# Tuning a minibinder against an ABC transporter domain

The target is an ABC transporter domain-containing protein, shown here as: MINSLTVLENITLPMRFENINSRKAEERAKFLIKQVGLEGKENNKISEISGGQMQRVAIARALANNPKIILADEPTGNLDSKSGMQIMEILKDLNKQGITLIIVTHDLNIANTAGRIIKIRDGEIVES

The starting design is an 81-residue minibinder: QPYPYSAEARRNVRRGFRRVMEIFREARLDYRYENGILSVAFDPDDEEEVRTIAEAVRALIEVIRDAFADDPNDLRIIYLQ

This is the structural model for those sequences.
Amino acid sequence: MINSLTVLENITLPMRFENINSRKAEERAKFLIKQVGLEGKENNKISEISGGQMQRVAIARALANNPKIILADEPTGNLDSKSGMQIMEILKDLNKQGITLIIVTHDLNIANTAGRIIKIRDGEIVES
Amino acid sequence: QPYPYSAEARRNVRRGFRRVMEIFREARLDYRYENGILSVAFDPDDEEEVRTIAEAVRALIEVIRDAFADDPNDLRIIYLQ
Repeated sequence: MINSLTVLENITLPMRFENINSRKAEERAKFLIKQVGLEGKENNKISEISGGQMQRVAIARALANNPKIILADEPTGNLDSKSGMQIMEILKDLNKQGITLIIVTHDLNIANTAGRIIKIRDGEIVES
Repeated sequence: QPYPYSAEARRNVRRGFRRVMEIFREARLDYRYENGILSVAFDPDDEEEVRTIAEAVRALIEVIRDAFADDPNDLRIIYLQ
């Protein structure tokens, strides 16, 4: 991400390397911004947004290639509990849209929100 | 902040994610990684691509399992289909 660019510009930039015209890239980026709950922040610079909002931008950029799977490494590990719950709700909504979600976390509060849990304890898989 | 587990365990989880990305890169899959979020696009009807995804997920689970063999803290992999 580039600190001097806006949220919208940071999301559209990778699309322009893929020869997507600028109108389509902007329309796609605005859709992704809505999916991650950043409406109204499109024109904010990355330096002006919170850590939780930064995580939403990262998710939006990850969605740009229309993925079928997201693997997340401690996706809320640096966030307060309220912001973390909001990130988890975004990820759950993406899962309902057909994206497979795999989260690696040690946070028990997050683990209680998932449908299927593979638990690892002392190097052993323990299913709940 | 959540209570910490060892820096070694954290490095090993990151190594697992790097291994997943290496598998995706070698298979020329369209993946993106930023701030702990790794995404991959693939054709679910392409058996080779599906096999590559399964290999990568298995490799991640194995690296994490080995990294936490002697760690008393629970780690969870949450899988949503």

The binder's second strand pairs with the target's backbone around K68 to D73, while its third runs between target segments L101 to T105 and R116 to I120. Its helices cover a hydrophobic patch including target L71, I102 and V104, and its first strand faces target E18, R61 and N65.

All structures and outcomes here come from calculation, and none from experiment. Each mutant is compared with the working design, the best so far, and substitutions always refer to the binder.

## 1. V40->Y

V40, in the second strand, makes backbone hydrogen bonds with target K68 and I69. What does a tyrosine do here?

Result: Predicted binding is greatly reduced. The backbone bonds survive, though binder D30 loses hold of target N65. The ring may be too bulky, but the contacts give no clear explanation.

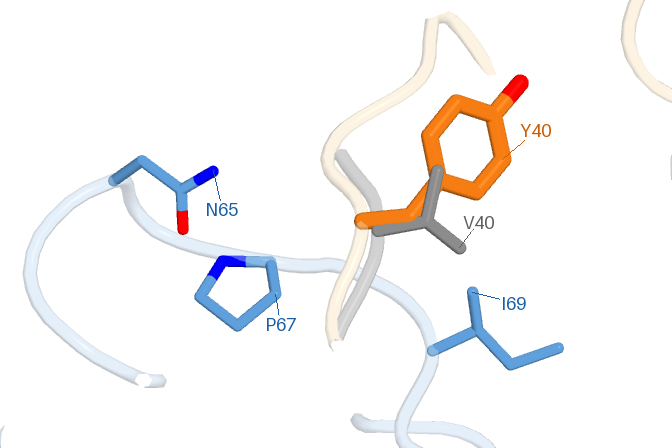
V40->Y near target N65, P67 and I69, with the old side chain gray, the new one orange and target residues blue. Only one of the repeated predictions is pictured each time, with dashes for its possible hydrogen bonds; a bond that most other predictions lack is treated as absent in the text.

## 2. R76->Y

R76, in the third strand, bonds to the backbone of target T105 and lies against A111, I117 and the positively charged K119. How does an aromatic ring compare?

Result: The mutant outperforms in silico and becomes the working design. Y76 keeps those contacts and adds packing against target T105, H106, D107 and L108. It probably both fills the site better and relieves repulsion from K119.

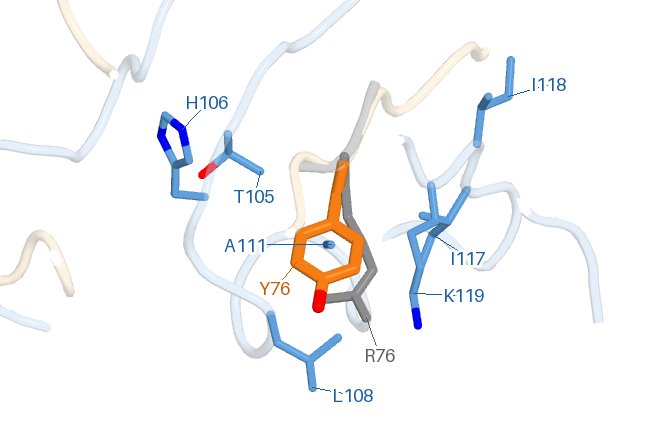
R76->Y among target T105, H106, L108, A111, I117 and K119.

## 3. F17->Y

F17, in the first helix, rests on target L71, A72, D73 and V104. What difference does a hydroxyl make?

Result: The calculation disfavors it. Y17 loses target A72 and V104, and binder V13 also leaves V104. A polar tip likely fits poorly in this largely hydrophobic patch.

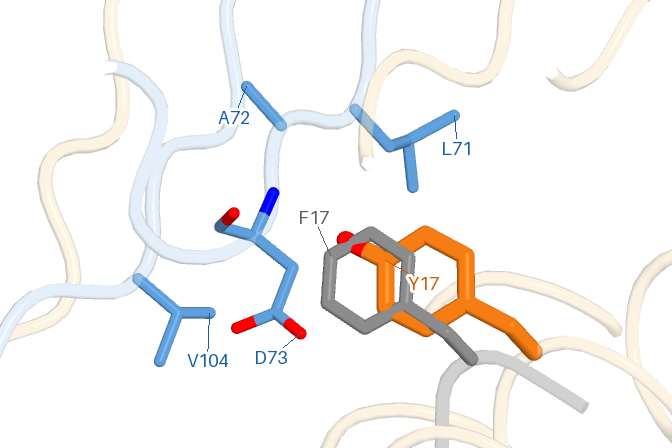
F17->Y beside target L71, A72, D73 and V104.

## 4. R32->I

R32, in the first strand, forms a salt bridge with target E18 and touches N65. What happens with isoleucine?

Result: Predicted binding is essentially unchanged, so R32 stays. I32 packs against target R61, A62 and N65, perhaps offsetting the lost bridge.

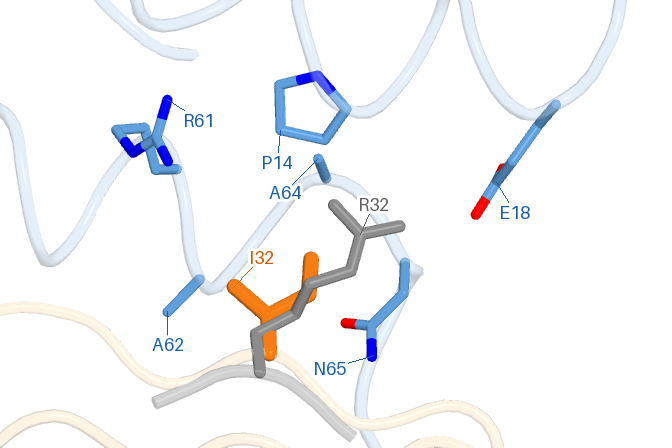
R32->I near target E18, R61, A62 and N65.

## 5. E34->D, P72->S, I78->A and Y79->I

E34, in the first strand, contacts target M1 and forms a salt bridge with R61, while loop residue P72 grazes target D122. In the third strand, I78 packs against target I103, I110, A111 and A114, and Y79 against I102. How do four smaller residues fare?

Result: The set is predicted to stabilize the complex, and all four substitutions enter the working design. D34 keeps its bridge and S72 remains peripheral. A78 retains its backbone bond to target I103 and its contact with A111, while I79 gains backbone pairing and packing with R116. Smaller side chains may let the strand settle, but no single substitution can be credited.

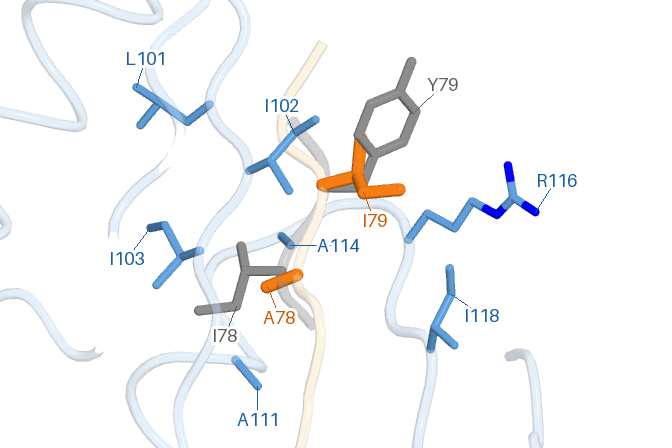
I78->A and Y79->I near target I102, I103, A111, A114 and R116.

## 6. Y3->P

Y3, in the opening loop, packs and hydrogen-bonds with target E74 and H106. What follows from proline?

Result: The calculation has no real preference, and Y3 remains. P3 makes no lasting target contact, suggesting the tyrosine contributes little.

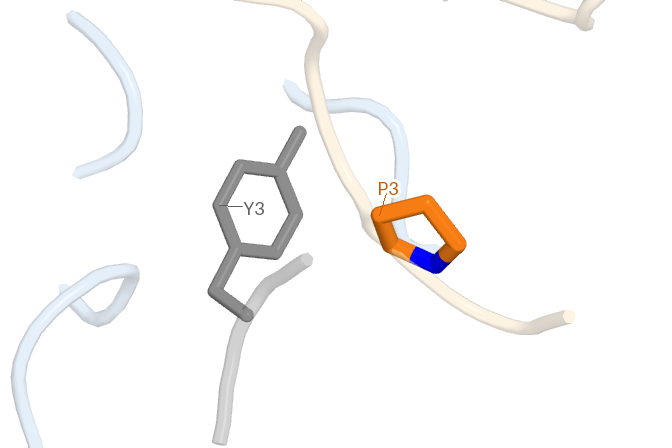
Y3->P, with the old binder overlaid on the new pose and no target residue near enough to draw.

## 7. Y3->N, L38->K, S39->Q and L60->T

Y3 contacts target E74 and H106. In the second strand, L38 pairs with and packs against target L71, and S39 hydrogen-bonds to A62 and N65. L60, in the second helix, skims target L71, I102 and V104. What do these polar replacements do?

Result: The mutant underperforms badly in silico, and no reliable bound arrangement emerges. Losing two leucines beside the hydrophobic patch is a plausible cause, though untested separately.

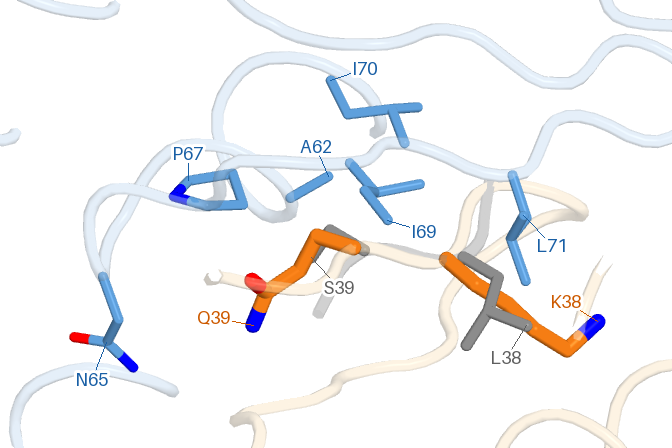
S39->Q and L38->K near target A62, N65, P67 and L71.

## 8. Y5->F, D34->E, S72->P and I79->F

Loop residue Y5 touches target H106, D34 bridges to R61, S72 grazes R121 and D122, and I79 pairs with R116. What comes of two reversions plus two phenylalanines?

Result: Predicted binding holds level, and none is kept. F5 and P72 contact what their predecessors did, E34 adds target A58, and F79 reaches I102, G115 and I118. The earlier gain thus seems not to depend strictly on D34, S72 or I79.

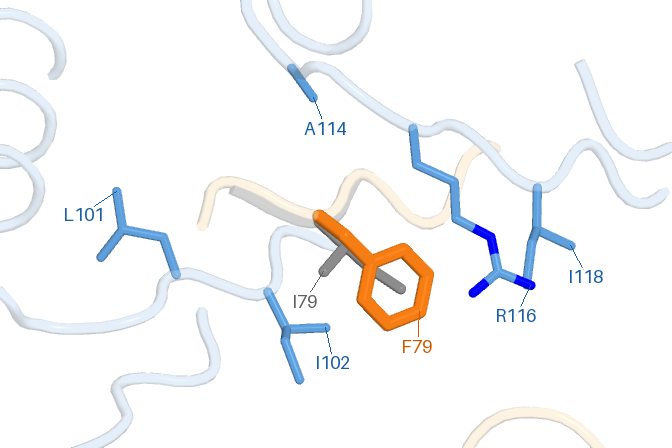
I79->F beside target I102, R116 and I118.

## 9. D30->P

Loop residue D30 hydrogen-bonds to target N65 but sits near the similarly charged E18. How does proline compare?

Result: The mutant performs comparably in silico and is set aside. Only the backbone bond to N65 remains, so lost bonding and relieved repulsion may cancel.

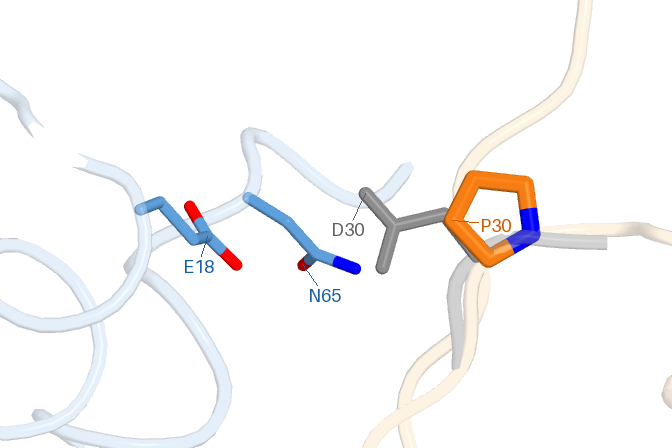
D30->P near target E18 and N65.

## 10. L38->Q, L60->F, R65->N and L75->E

L38 and L60 border target L71. Binder R65, in the second helix, touches target G123 and I125. L75, in the third strand, pairs with target I120 and packs against V104 and H106. What is their combined effect?

Result: The substitutions are predicted to diminish binding sharply. Q38 keeps its contacts, F60 packs into the hydrophobic patch, and binder N65 and E75 add hydrogen bonds. However, E75 puts a negative charge against target V104 and near E74. That and the polar Q38 may outweigh the gains, though neither is isolated.

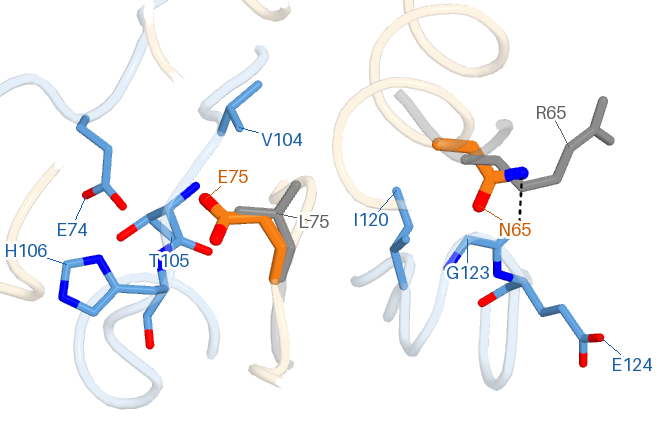
L75->E and R65->N near target E74, V104, H106, I120 and G123.

## 11. L80->I

L80 ends the third strand, bonding through its backbone to target N95 and L101 and packing against both, plus T113 and A114. Does branching matter?

Result: Predicted binding barely moves, so L80 stays. I80 loses packing with N95 and T113 but keeps the backbone bonds, which may matter more.

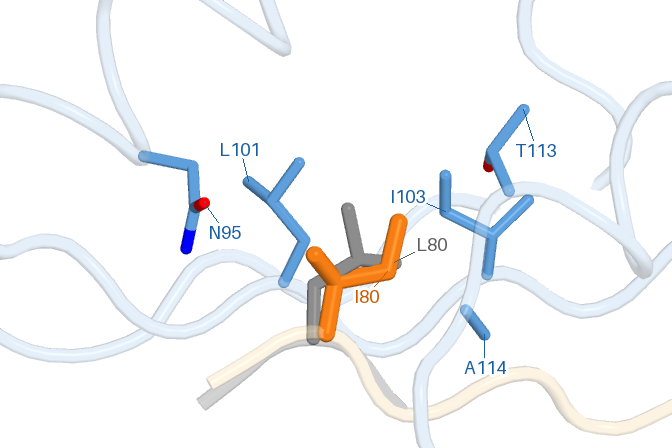
L80->I among target N95, L101, T113 and A114.

## 12. I79->L

I79 pairs with and leans on target R116. How does its isomer fare?

Result: The calculation rates them alike, and I79 is retained. L79 adds contacts with target G115 and I118, but this position seems content with various hydrophobic shapes.

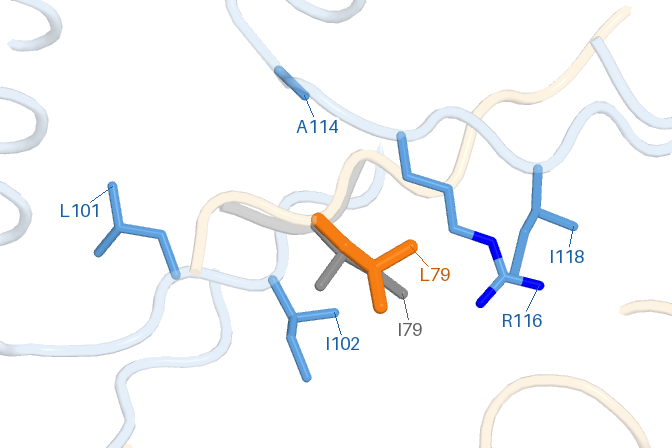
I79->L beside target R116 and I118.

## 13. I61->T

I61, in the second helix, lies against target I118 and I125. What does a smaller, polar residue do?

Result: Predicted binding is about the same, and I61 remains. T61 touches only I125, so the I118 contact appears dispensable.

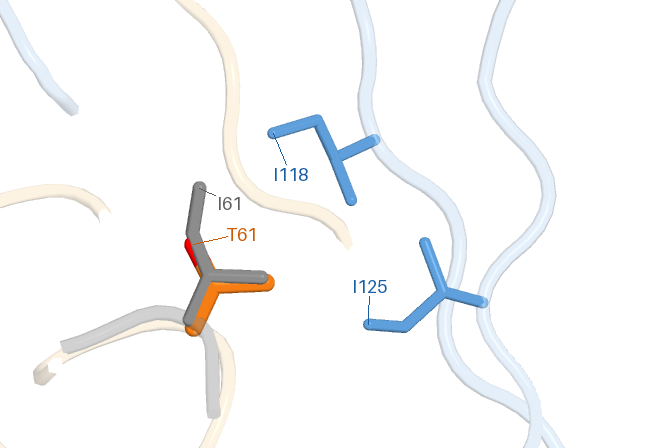
I61->T near target I118 and I125.

## 14. L75->M

L75 packs against target V104 and H106 while pairing with I120. What changes with methionine?

Result: The mutant ties in silico and is not adopted. M75 keeps these contacts and adds target T105, consistent with a site that accepts similar nonpolar chains.

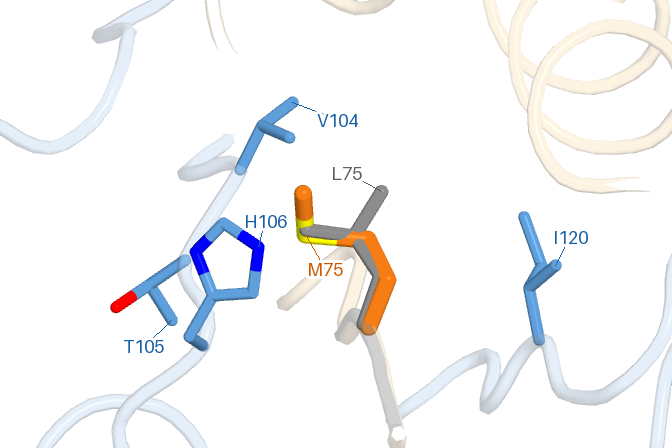
L75->M among target V104, T105, H106 and I120.

## 15. A41->I

A41, just past the second strand, touches target N65. What does extra bulk do?

Result: The predicted stability of the complex is little changed, so A41 stays. I41 still touches only N65, apparently finding nothing more to grip.

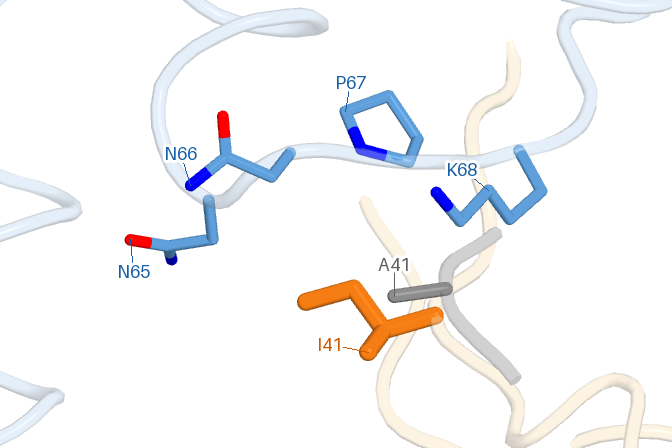
A41->I near target N65, N66, P67 and K68.

## 16. Q81->N

The terminal Q81 brushes target N95 and T100. Does a shorter amide matter?

Result: The calculation is indifferent, and Q81 is kept. N81 makes a backbone hydrogen bond to target N95, probably worth little at a chain end.

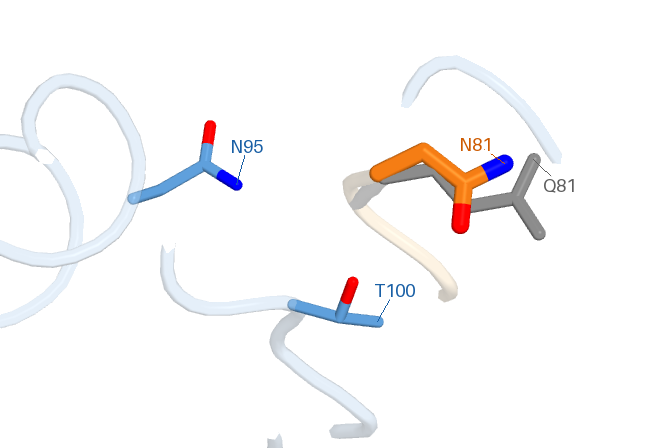
Q81->N near target N95 and T100.

## 17. G36->R, S39->V, V40->W and A41->L

In and around the second strand, G36 pairs with target D73, S39 hydrogen-bonds to A62 and N65, V40 pairs with K68 and I69, and A41 touches N65. How do larger side chains fare?

Result: The set is predicted to destabilize the complex severely. R36 adds bonds to target D73 and E74, and L41 still touches N65. But V39 loses the serine's hydrogen bonds, and W40 packs against target I69 and L71 without the backbone pairing. Bulk at position 40 is a suspect, given the tyrosine mutant, but any of the four could contribute.

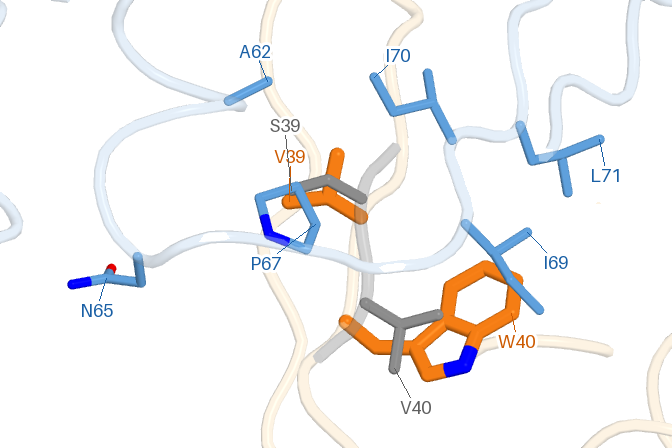
S39->V and V40->W near target A62, N65, I69 and L71.

## 18. Y3->L

Y3 lies against target E74 and H106, hydrogen-bonding to both. How does leucine compare?

Result: Predicted binding is effectively unchanged, and Y3 stays. Like proline, L3 has no persistent target contact, again suggesting a minor role for this position.

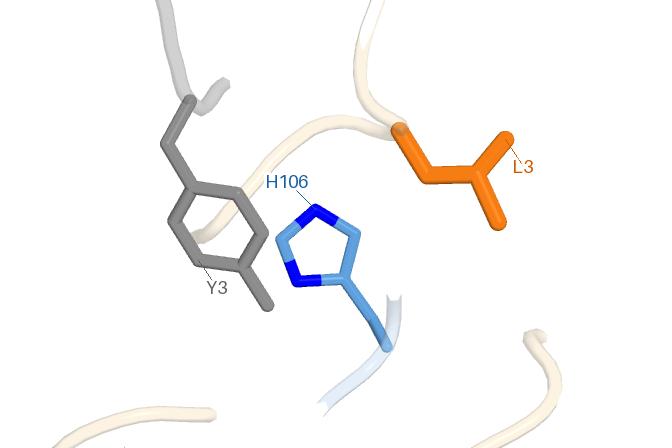
Y3->L near target H106, with the old binder overlaid on the new pose.

## The final design and what the target wants

The best design carries E34->D, P72->S, R76->Y, I78->A and Y79->I. It outperforms the start in silico and has a confidently modelled interface.

Its sequence is: QPYPYSAEARRNVRRGFRRVMEIFREARLDYRYDNGILSVAFDPDDEEEVRTIAEAVRALIEVIRDAFADDSNDLYIAILQ

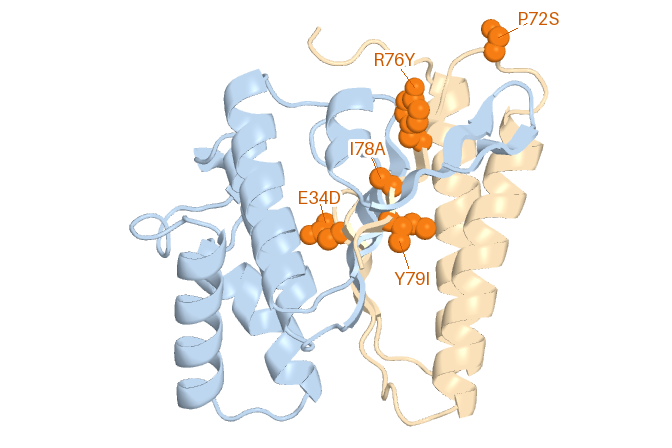
The final complex, with the target pale blue, the binder pale orange and side chains that differ from the start as orange spheres.

The predictions favor a binder that pairs backbones with the target through positions 36 to 40 and 75 to 80, with nonpolar side chains over target L71, I102 and V104. They prefer phenylalanine to tyrosine at binder position 17, compact valine to tyrosine at 40, and tyrosine to arginine at 76, beside target K119. Alanine suits 78, though it is only tested in combination. Leucine or methionine serves at 75, and several hydrophobic residues fit 79 and 80. Either acidic residue at 34 bridges to target R61, while positions 3, 30, 32, 41, 61 and 81 tolerate the single substitutions tried.

The calculations argue against a large aromatic at 40 and a hydroxyl on the ring at 17. Less certainly, since the evidence comes from combined substitutions, they discourage polar or charged residues at 38 and 75 and replacing the serine at 39. Extra contacts alone do not reliably improve predicted binding.